Student: How can a small helical binder grip a surface that mixes greasy side chains, charged groups and the exposed backbone of a loop? That is the problem at this site on Methanosarcina bacterioferritin.

The target sequence is: MKGNEKMIEHLNARLAEELTAINQYFVHAEMCEDWNYKRLGEVVEKRAITEMKHAEKLIERILFLEGRPIVSNLNEITIGSFVPEMHENDRRAEEGAIKGYNESIRLASEIGDNDTKSLLESILKEETEHIDWIEAQLDQISHIGIQNYLAQQIYE

The starting binder, with 64 residues, is: SSEEEDARDQAELARLAARLRRLERRLERSDDPEESAEIIEEIFETLMQYYAVQRRIVRRQRRQ

Backbone model:
Amino acid sequence: MKGNEKMIEHLNARLAEELTAINQYFVHAEMCEDWNYKRLGEVVEKRAITEMKHAEKLIERILFLEGRPIVSNLNEITIGSFVPEMHENDRRAEEGAIKGYNESIRLASEIGDNDTKSLLESILKEETEHIDWIEAQLDQISHIGIQNYLAQQIYE
Amino acid sequence: SSEEEDARDQAELARLAARLRRLERRLERSDDPEESAEIIEEIFETLMQYYAVQRRIVRRQRRQ
Repeated sequence: MKGNEKMIEHLNARLAEELTAINQYFVHAEMCEDWNYKRLGEVVEKRAITEMKHAEKLIERILFLEGRPIVSNLNEITIGSFVPEMHENDRRAEEGAIKGYNESIRLASEIGDNDTKSLLESILKEETEHIDWIEAQLDQISHIGIQNYLAQQIYE
Repeated sequence: SSEEEDARDQAELARLAARLRRLERRLERSDDPEESAEIIEEIFETLMQYYAVQRRIVRRQRRQ
């Protein structure tokens, strides 16, 4: 089915963000493992896998609309050197994704593309869960201190 | 040396980016869902390699 060109542009913009997030989160998960914060590493790795599933769904939708999936526009990842910086960088990535998904959902609604709107809404819900978890981590660090927080991250 | 490592890493980034562009074109031309799924897996593998090189560059810069 031939889709709206602006909708395809938006889907490719979301795809670029997802591909960036996949790699940022895998790098952060590897760093948590290197630091022996295995509990953190496992959660961050699972988040990266969820972003891979988002990218697959976006690619499939672009192809269905007879658009060209663009996977070669490579954005920079923002890597933290310590756990609080990791969480803040990931929080900003999720916040940017949420803003972008809301803009793309608005367009999907305006043009009457309800299947794209529904897909983007399902992804947005998962991105909201991601930022809620990250904000909870930052709150814990604030409330119990970084040393106590990290001590709880060593064991799965 | 640091300059030799940087040159090798930049060359590898260029090769991986070129591979991503080839995979992109293959995906666009694919009419077979099984083939498309295989190409998507290759894209993710290539992206992971690309960002691994990029991470190596960032680590080197932070140590300097």

Tutor: It has to cover the nonpolar patches while giving buried polar groups a partner. Its first helix lies along the target loop around Arg68 to Leu74, and its second reaches across the target's helices. All structures and binding effects here are computed, not measured. Each round is compared with the parent, the best design so far.

Student: Binder Arg25, in the first helix, has no steady contact with the target. Is binding tighter or looser after R25D?

Tutor: Neither, really, in the prediction, so the parent stays. Asp25 forms a salt bridge with target Arg68, but binder Glu24 and Glu28 already pair with that arginine, so another partner may add little.

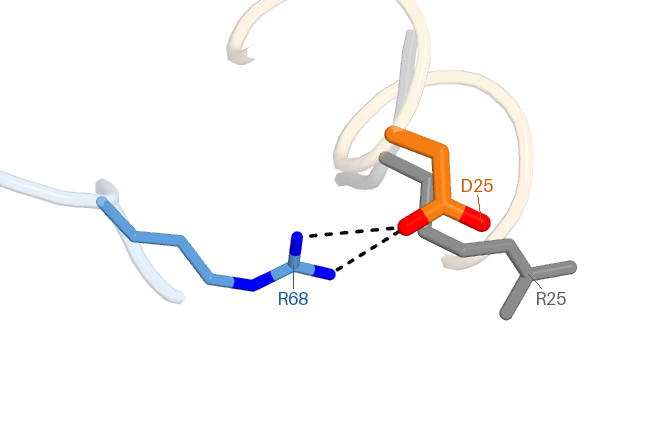
R25D beside target Arg68, with the old side chain gray, the new one orange and target residues blue. Here and below, any dashes link polar atoms that lie close in one sampled model; the text counts only contacts that most of the models share.

Student: Binder Gln54, in the second helix, grazes target Ile77. Imagine a version differing only by Q54H. How would its affinity compare?

Tutor: Its predicted affinity is far higher, and it becomes the parent. His54 hydrogen-bonds to target Asn23 and rests against Ile77, while binder Val58 gains contact with target Val27. A ring that is both flat and polar plausibly suits a spot where an amide adjoins a hydrocarbon side chain.

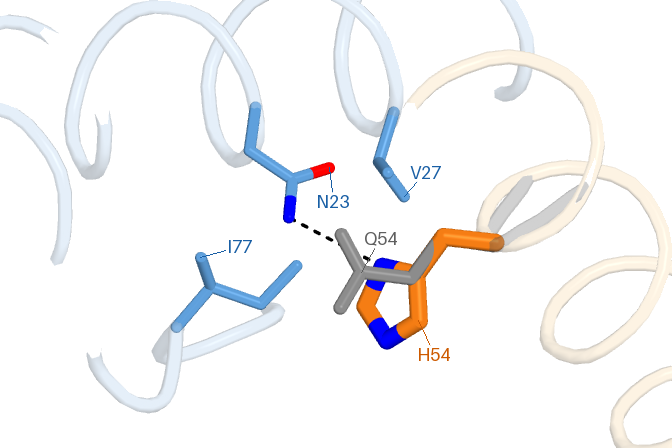
Q54H with target Asn23, Val27 and Ile77, the old binder overlaid on the new pose.

Student: Binder Glu24 pairs with target Arg68, lies against Ile70, and hydrogen-bonds to Ser72 and the backbone of Val71 and Ser72. Could E24S strengthen binding?

Tutor: No, predicted binding drops sharply, and the variant cannot be placed reliably on the target. Serine is short and uncharged, so it presumably cannot span those partners.

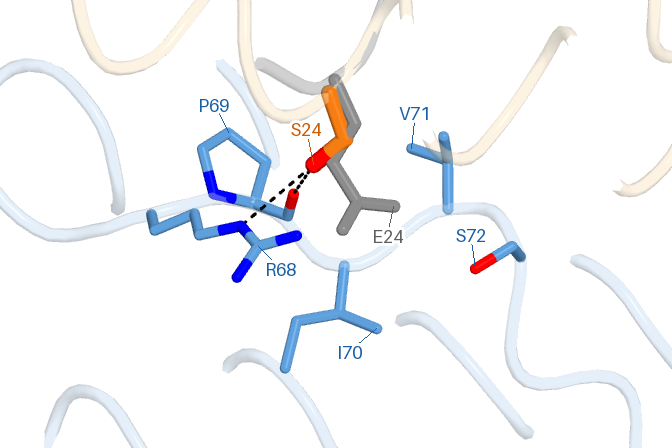
E24S with the target loop from Arg68 to Ser72.

Student: Binder Leu20, a turn earlier, only brushes target Val71, Ser72 and Leu74. True or false: L20K would favor binding.

Tutor: False; it is predicted to disfavor binding strongly, and no dependable pose emerges. A charge may be costly beside the target's valine and leucine, though such light contacts hardly explain the size of the loss.

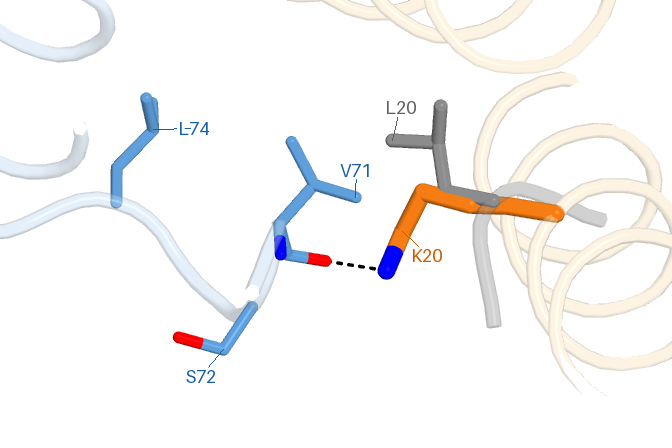
L20K with target Val71, Ser72 and Leu74.

Student: Binder Arg21 just reaches target Ser72. What's the likely effect of R21D?

Tutor: A loss in binding is predicted. Asp21 makes the same faint contact, so the interface offers no clear explanation. Aspartate's poor helix-forming tendency might contribute.

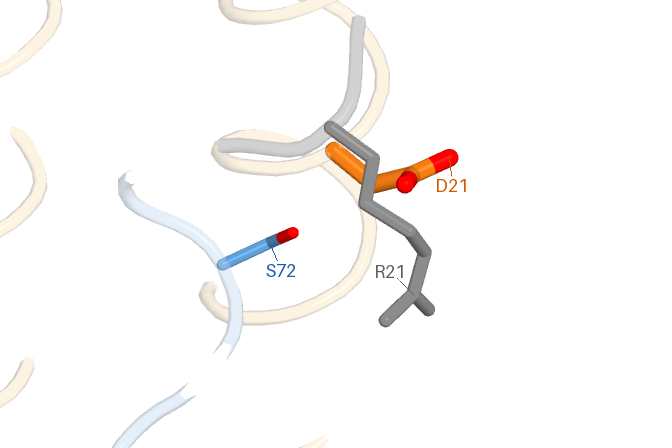
R21D beside target Ser72.

Student: Evaluate R21L, E24M, R55M and V58S together. Binder Arg21 skims target Ser72, and Glu24 holds the target loop. Arg55 lies across target Phe26, Val27 and Glu30, pairing with the last, and Val58 meets target Val27.

Tutor: The set is expected to underperform the parent by a wide margin, and its placement is uncertain. Losing the Glu24 carboxylate is a reasonable suspect, given E24S, but the four effects cannot be separated.

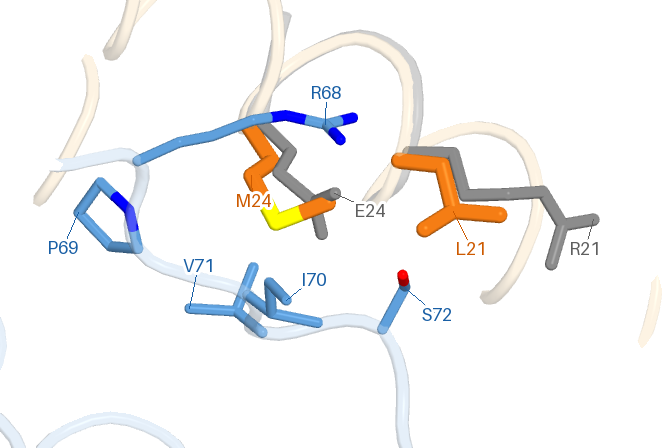
E24M and R21L overlaid on the parent's pose, with target Arg68 to Ser72.

Student: Back to binder Leu20, lightly touching target Val71, Ser72 and Leu74. Tighter or looser after L20M?

Tutor: Much looser, as modelled, even though Met20 settles against target Val71. Both a charged and a neutral replacement fare badly, so charge cannot be the whole story. Leucine's branched shape may fit better than either long, flexible chain.

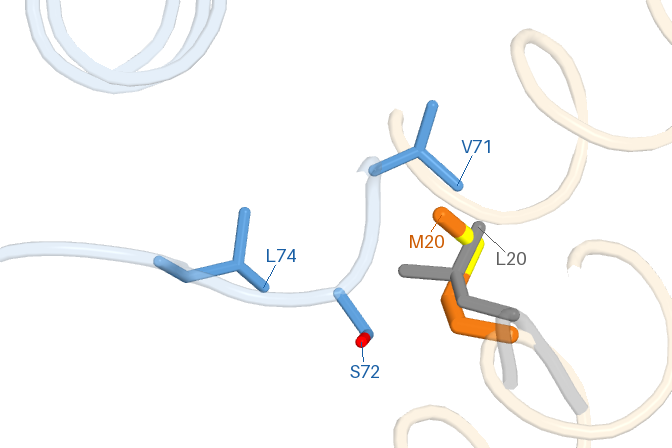
L20M with target Val71, Ser72 and Leu74.

Student: Suppose the only difference is E24Y, replacing the binder glutamate that bonds to target Arg68, Val71 and Ser72. How would affinity compare?

Tutor: Predicted affinity is far lower. The binder adopts a different pose, with Tyr24 hydrogen-bonding to target Asn23 and lying against Asn23 and Val27. The bulky, neutral ring apparently cannot stand in for a carboxylate at the loop.

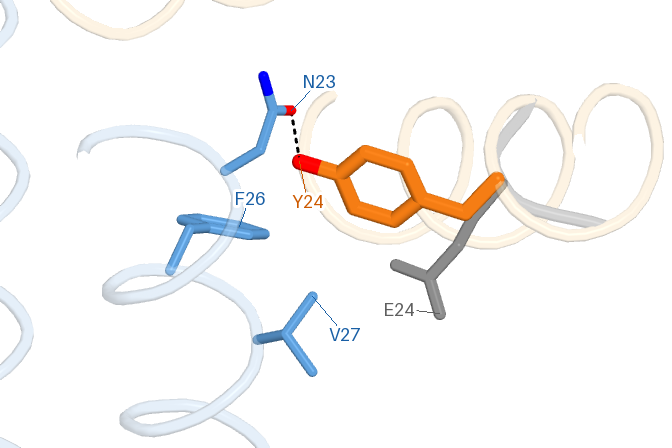
E24Y with target Asn23, Phe26 and Val27, the old binder overlaid on the new pose.

Student: That same glutamate also leans on target Ile70. Could E24V boost binding?

Tutor: No, it is predicted to reduce binding greatly, and no trustworthy pose results. Valine offers neither charge nor side-chain hydrogen bonds, which fits the idea that this position needs both.

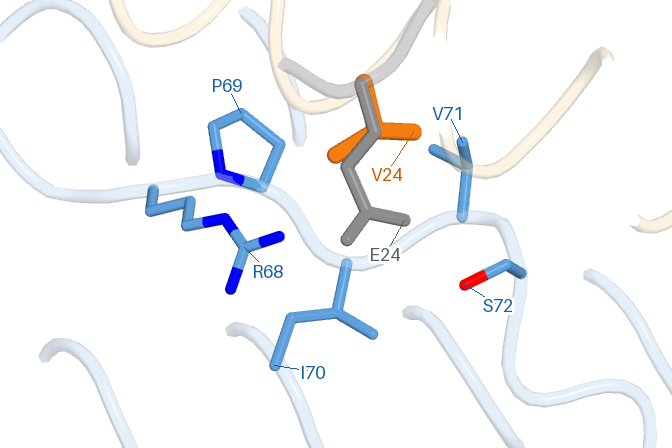
E24V overlaid on the parent's pose, with target Arg68 to Ser72.

Student: Binder Leu27, in the first helix, nestles against target Leu63 and Pro69. True or false: L27F would favor binding.

Tutor: False; the predicted loss is large. Phe27 keeps both neighbors, and binder Arg59 gains contact with target Glu30. The contacts don't explain the loss, although a rigid ring may fit this spot less well.

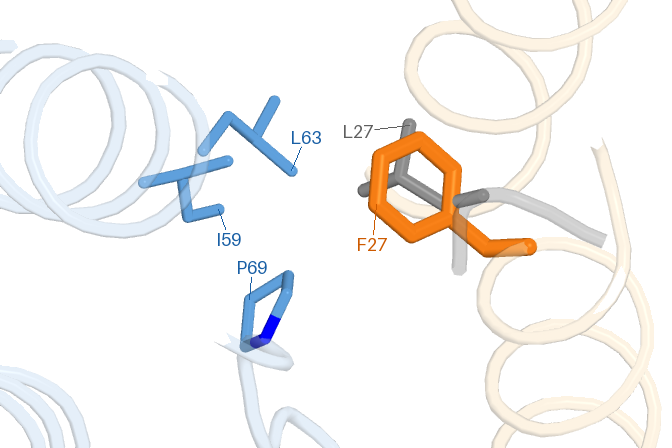
L27F with target Ile59, Leu63 and Pro69.

Student: Binder Met48, in the second helix, covers target Phe26 and Met52. What's the likely effect of M48V?

Tutor: A large loss in computed binding. Val48 loses target Phe26 and hardly reaches Met52. Binder Ile40 picks up target Leu63, but the bridge from binder Arg55 to target Glu30 disappears. A side chain branched near the backbone probably lacks methionine's reach and flexibility.

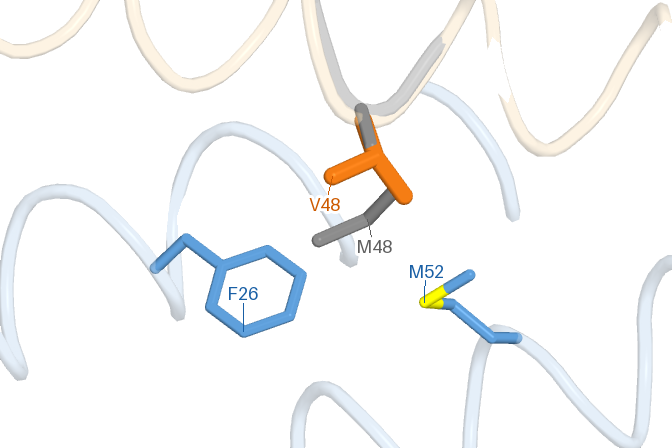
M48V with target Phe26 and Met52.

Student: Binder Tyr50 rests on target Leu74. How does Y50K compare with the parent?

Tutor: It is expected to underperform. Lys50 makes only glancing contact with target Leu74, suggesting that a slender, charged chain covers the leucine less well than an aromatic face does.

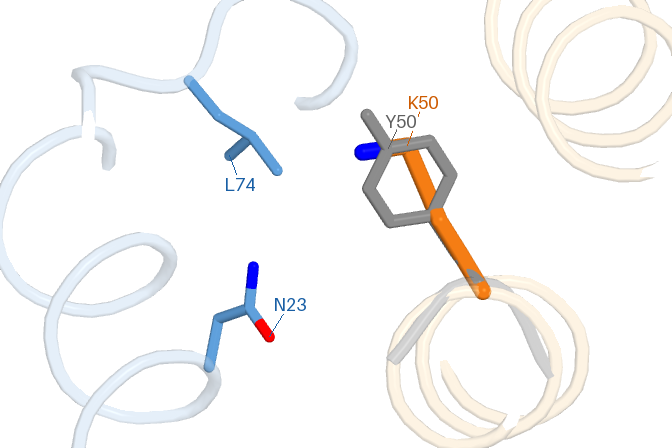
Y50K with target Asn23 and Leu74.

Student: Binder Ile43 sits against target Val71. Tighter or looser after I43M?

Tutor: Far looser, by prediction. Met43 still meets target Val71, but binder Tyr51 loses contact with target Phe26. The altered shape may disturb how the second helix sits, though the cause is unclear.

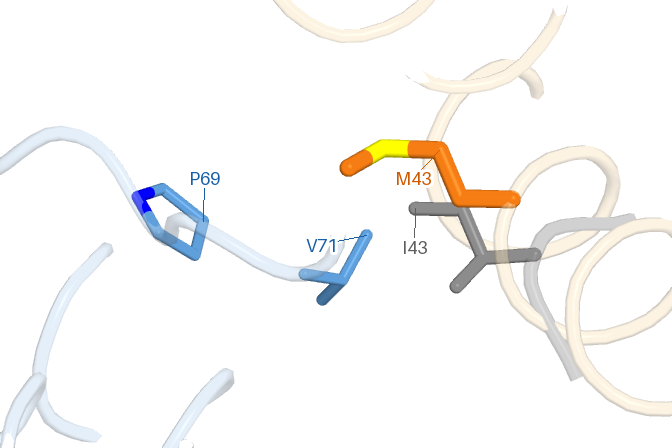
I43M with target Pro69 and Val71.

Student: Imagine combining R25D, I39L, L47Q and R55L. Binder Arg25 and Ile39 have no steady target contacts, and Leu47 grazes target Leu19, Val71 and Leu74. Arg55 covers target Phe26 and Val27 and pairs with Glu30. How would affinity compare?

Tutor: Predicted affinity is higher, and all four enter the parent. Asp25 pairs with target Arg68, while Leu39 stays clear of the target. Gln47 fits against target Leu19 and Leu74 and hydrogen-bonds to the Val71 backbone. Leu55 trades the salt bridge for contact with target Val27, Ile77 and Ile79.

The pose also shifts. Binder Leu20, Glu24 and Phe44 gain packing with target Leu74, Arg68 and Leu19, respectively. Binder Phe44 loses target Ile59, Met48 loses target Met52, and Tyr51 loses its bond to the target Leu19 backbone. Satisfying the loop backbone and covering a nonpolar patch could both help, but no single substitution can take the credit, and R25D alone is predicted to be neutral.

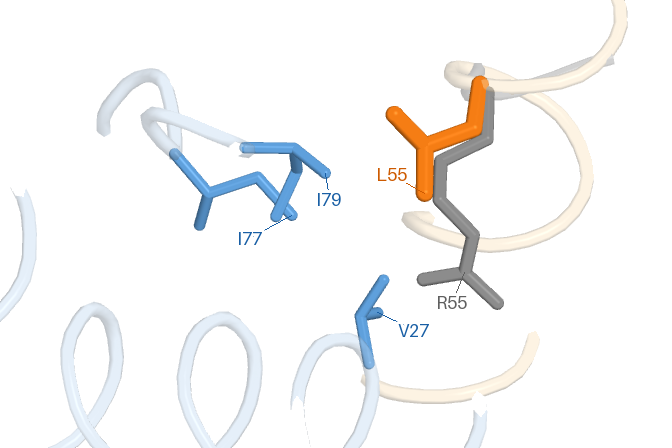
R55L with target Val27, Ile77 and Ile79, the old binder overlaid on the new pose.

Student: Binder Asp31, in the loop between the helices, makes no lasting target contact. Could D31R boost binding?

Tutor: Yes, it is predicted to, and it joins the parent. Arg31 has no steady partner either, and a backbone hydrogen bond between binder Met48 and target Asn23 is lost, so the contacts don't explain the gain. An effect on the binder's loop or overall charge is possible.

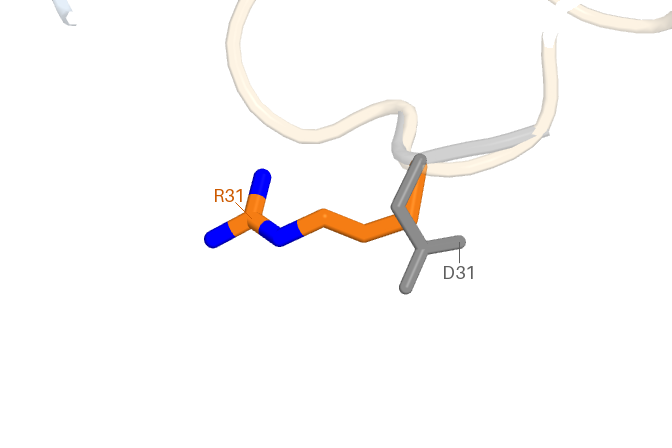
D31R, with no target residue near enough to draw.

Student: Take R21Q, I43M, F44M and M48I together. Binder Arg21 brushes target Arg68 and Ser72, Ile43 meets target Val71, and Met48 meets target Phe26. Phe44 sits among target Leu19, Ile22, Met52, Ala55 and Glu56. True or false: the set would favor binding.

Tutor: False; it is predicted to weaken binding greatly. Gln21 hydrogen-bonds to target Ser72, Met43 touches target Leu19 and Val71, Ile48 keeps target Phe26, and binder Ile40 gains target Glu56. Met44, however, loses target Ala55 and Glu56. It may fill that space poorly, but I43M alone fares badly in an earlier parent, so the blame cannot be assigned.

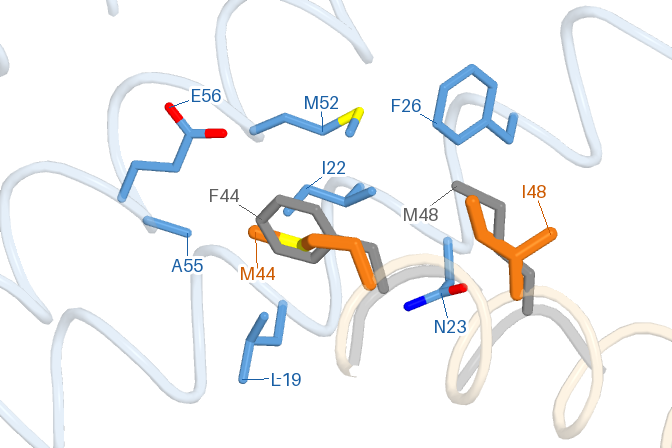
F44M and M48I with target Leu19, Ile22, Asn23, Phe26, Met52, Ala55 and Glu56.

Student: In this parent, binder Glu24 lies against target Arg68, Ile70 and Val71, keeping its salt bridge and its hydrogen bonds to Val71 and Ser72. What's the likely effect of E24S now?

Tutor: Again, a large predicted loss in binding. This time Ser24 hydrogen-bonds to the backbone of target Pro69 and Val71, and binder Leu20 gains contact with Val71. These apparently cannot replace the bonds to target Arg68 and Ser72, even with binder Asp25 nearby.

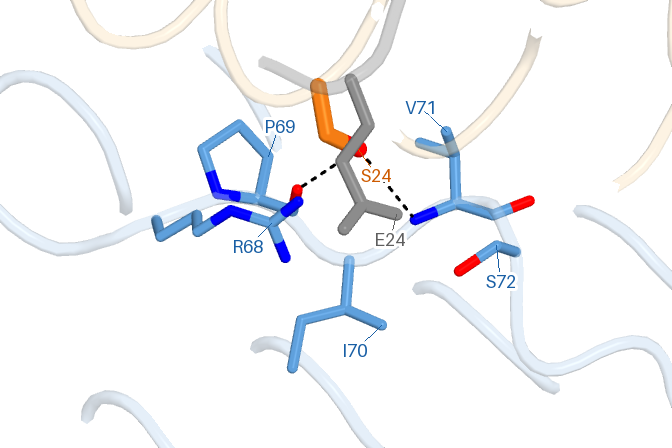
E24S with the target loop from Arg68 to Ser72.

Student: Binder Tyr51 lies against target Asn23, Leu74 and Ile77 and hydrogen-bonds to the Asn75 backbone. Evaluate Y51T.

Tutor: As modelled, it falls far short of the parent. Thr51 makes only a hydrogen bond to target Asn23. Binder Leu27 also loses target Ile59, and Phe44 loses target Leu19 and Ile22. Threonine keeps a hydroxyl, but tyrosine's size and reach seem to help seat the whole binder.

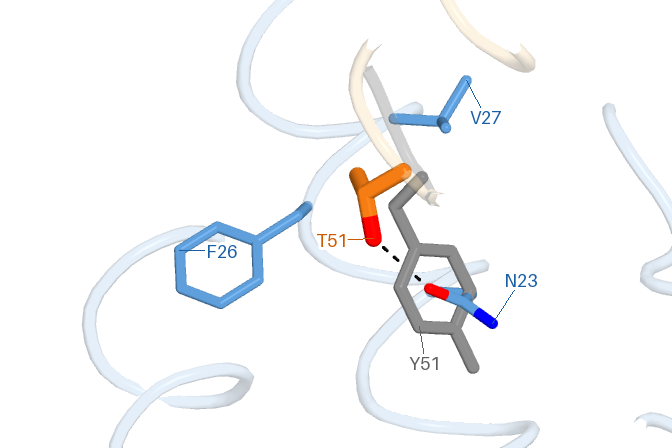
Y51T with target Asn23, Phe26 and Val27, the old binder overlaid on the new pose.

Student: Which design comes out best overall?

Tutor: The one carrying R25D, D31R, I39L, L47Q, Q54H and R55L. It is predicted to bind far better than the start, with a confidently modelled interface.

Its sequence is: SSEEEDARDQAELARLAARLRRLEDRLERSRDPEESAELIEEIFETQMQYYAVHLRIVRRQRRQ

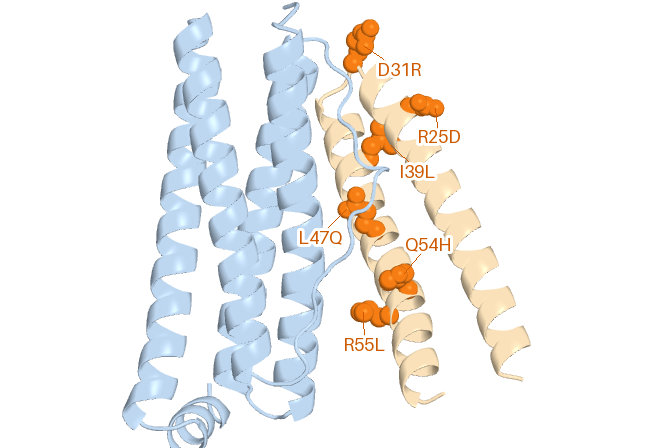
The final complex, with the target pale blue, the binder pale orange and side chains that differ from the start as orange spheres.

Student: So what does this target want from a binder?

Tutor: The predictions favor glutamate at binder position 24, pairing with target Arg68 and hydrogen-bonding to the loop. Binder Glu28 and Asp25 share that arginine, though adding Asp25 alone makes no clear difference.

Around this anchor, they favor particular nonpolar shapes on the binder: leucine at 20 and 27, isoleucine at 43, and methionine at 48 against target Phe26. Tyrosines at 50 and 51 cover target Leu74, with Tyr51 also bonding to the loop backbone. Binder Phe44 lies between the target's helices, though it is never changed alone.

Histidine at binder position 54 brings a large predicted gain, although it is not among the final pose's contacts. Arginine at 31 is predicted to help, for unclear reasons. Binder Gln47, bonding to the target Val71 backbone, and Leu55, against target Val27 and Ile77, are supported only as part of a group.

The predictions argue against removing the carboxylate at binder position 24, shortening the side chains at 48 or 51, and putting lysine at 20 or 50 or aspartate at 21. They also argue against treating hydrophobic residues as interchangeable: L20M, L27F and I43M all preserve nonpolar contact, yet each is expected to bind far worse.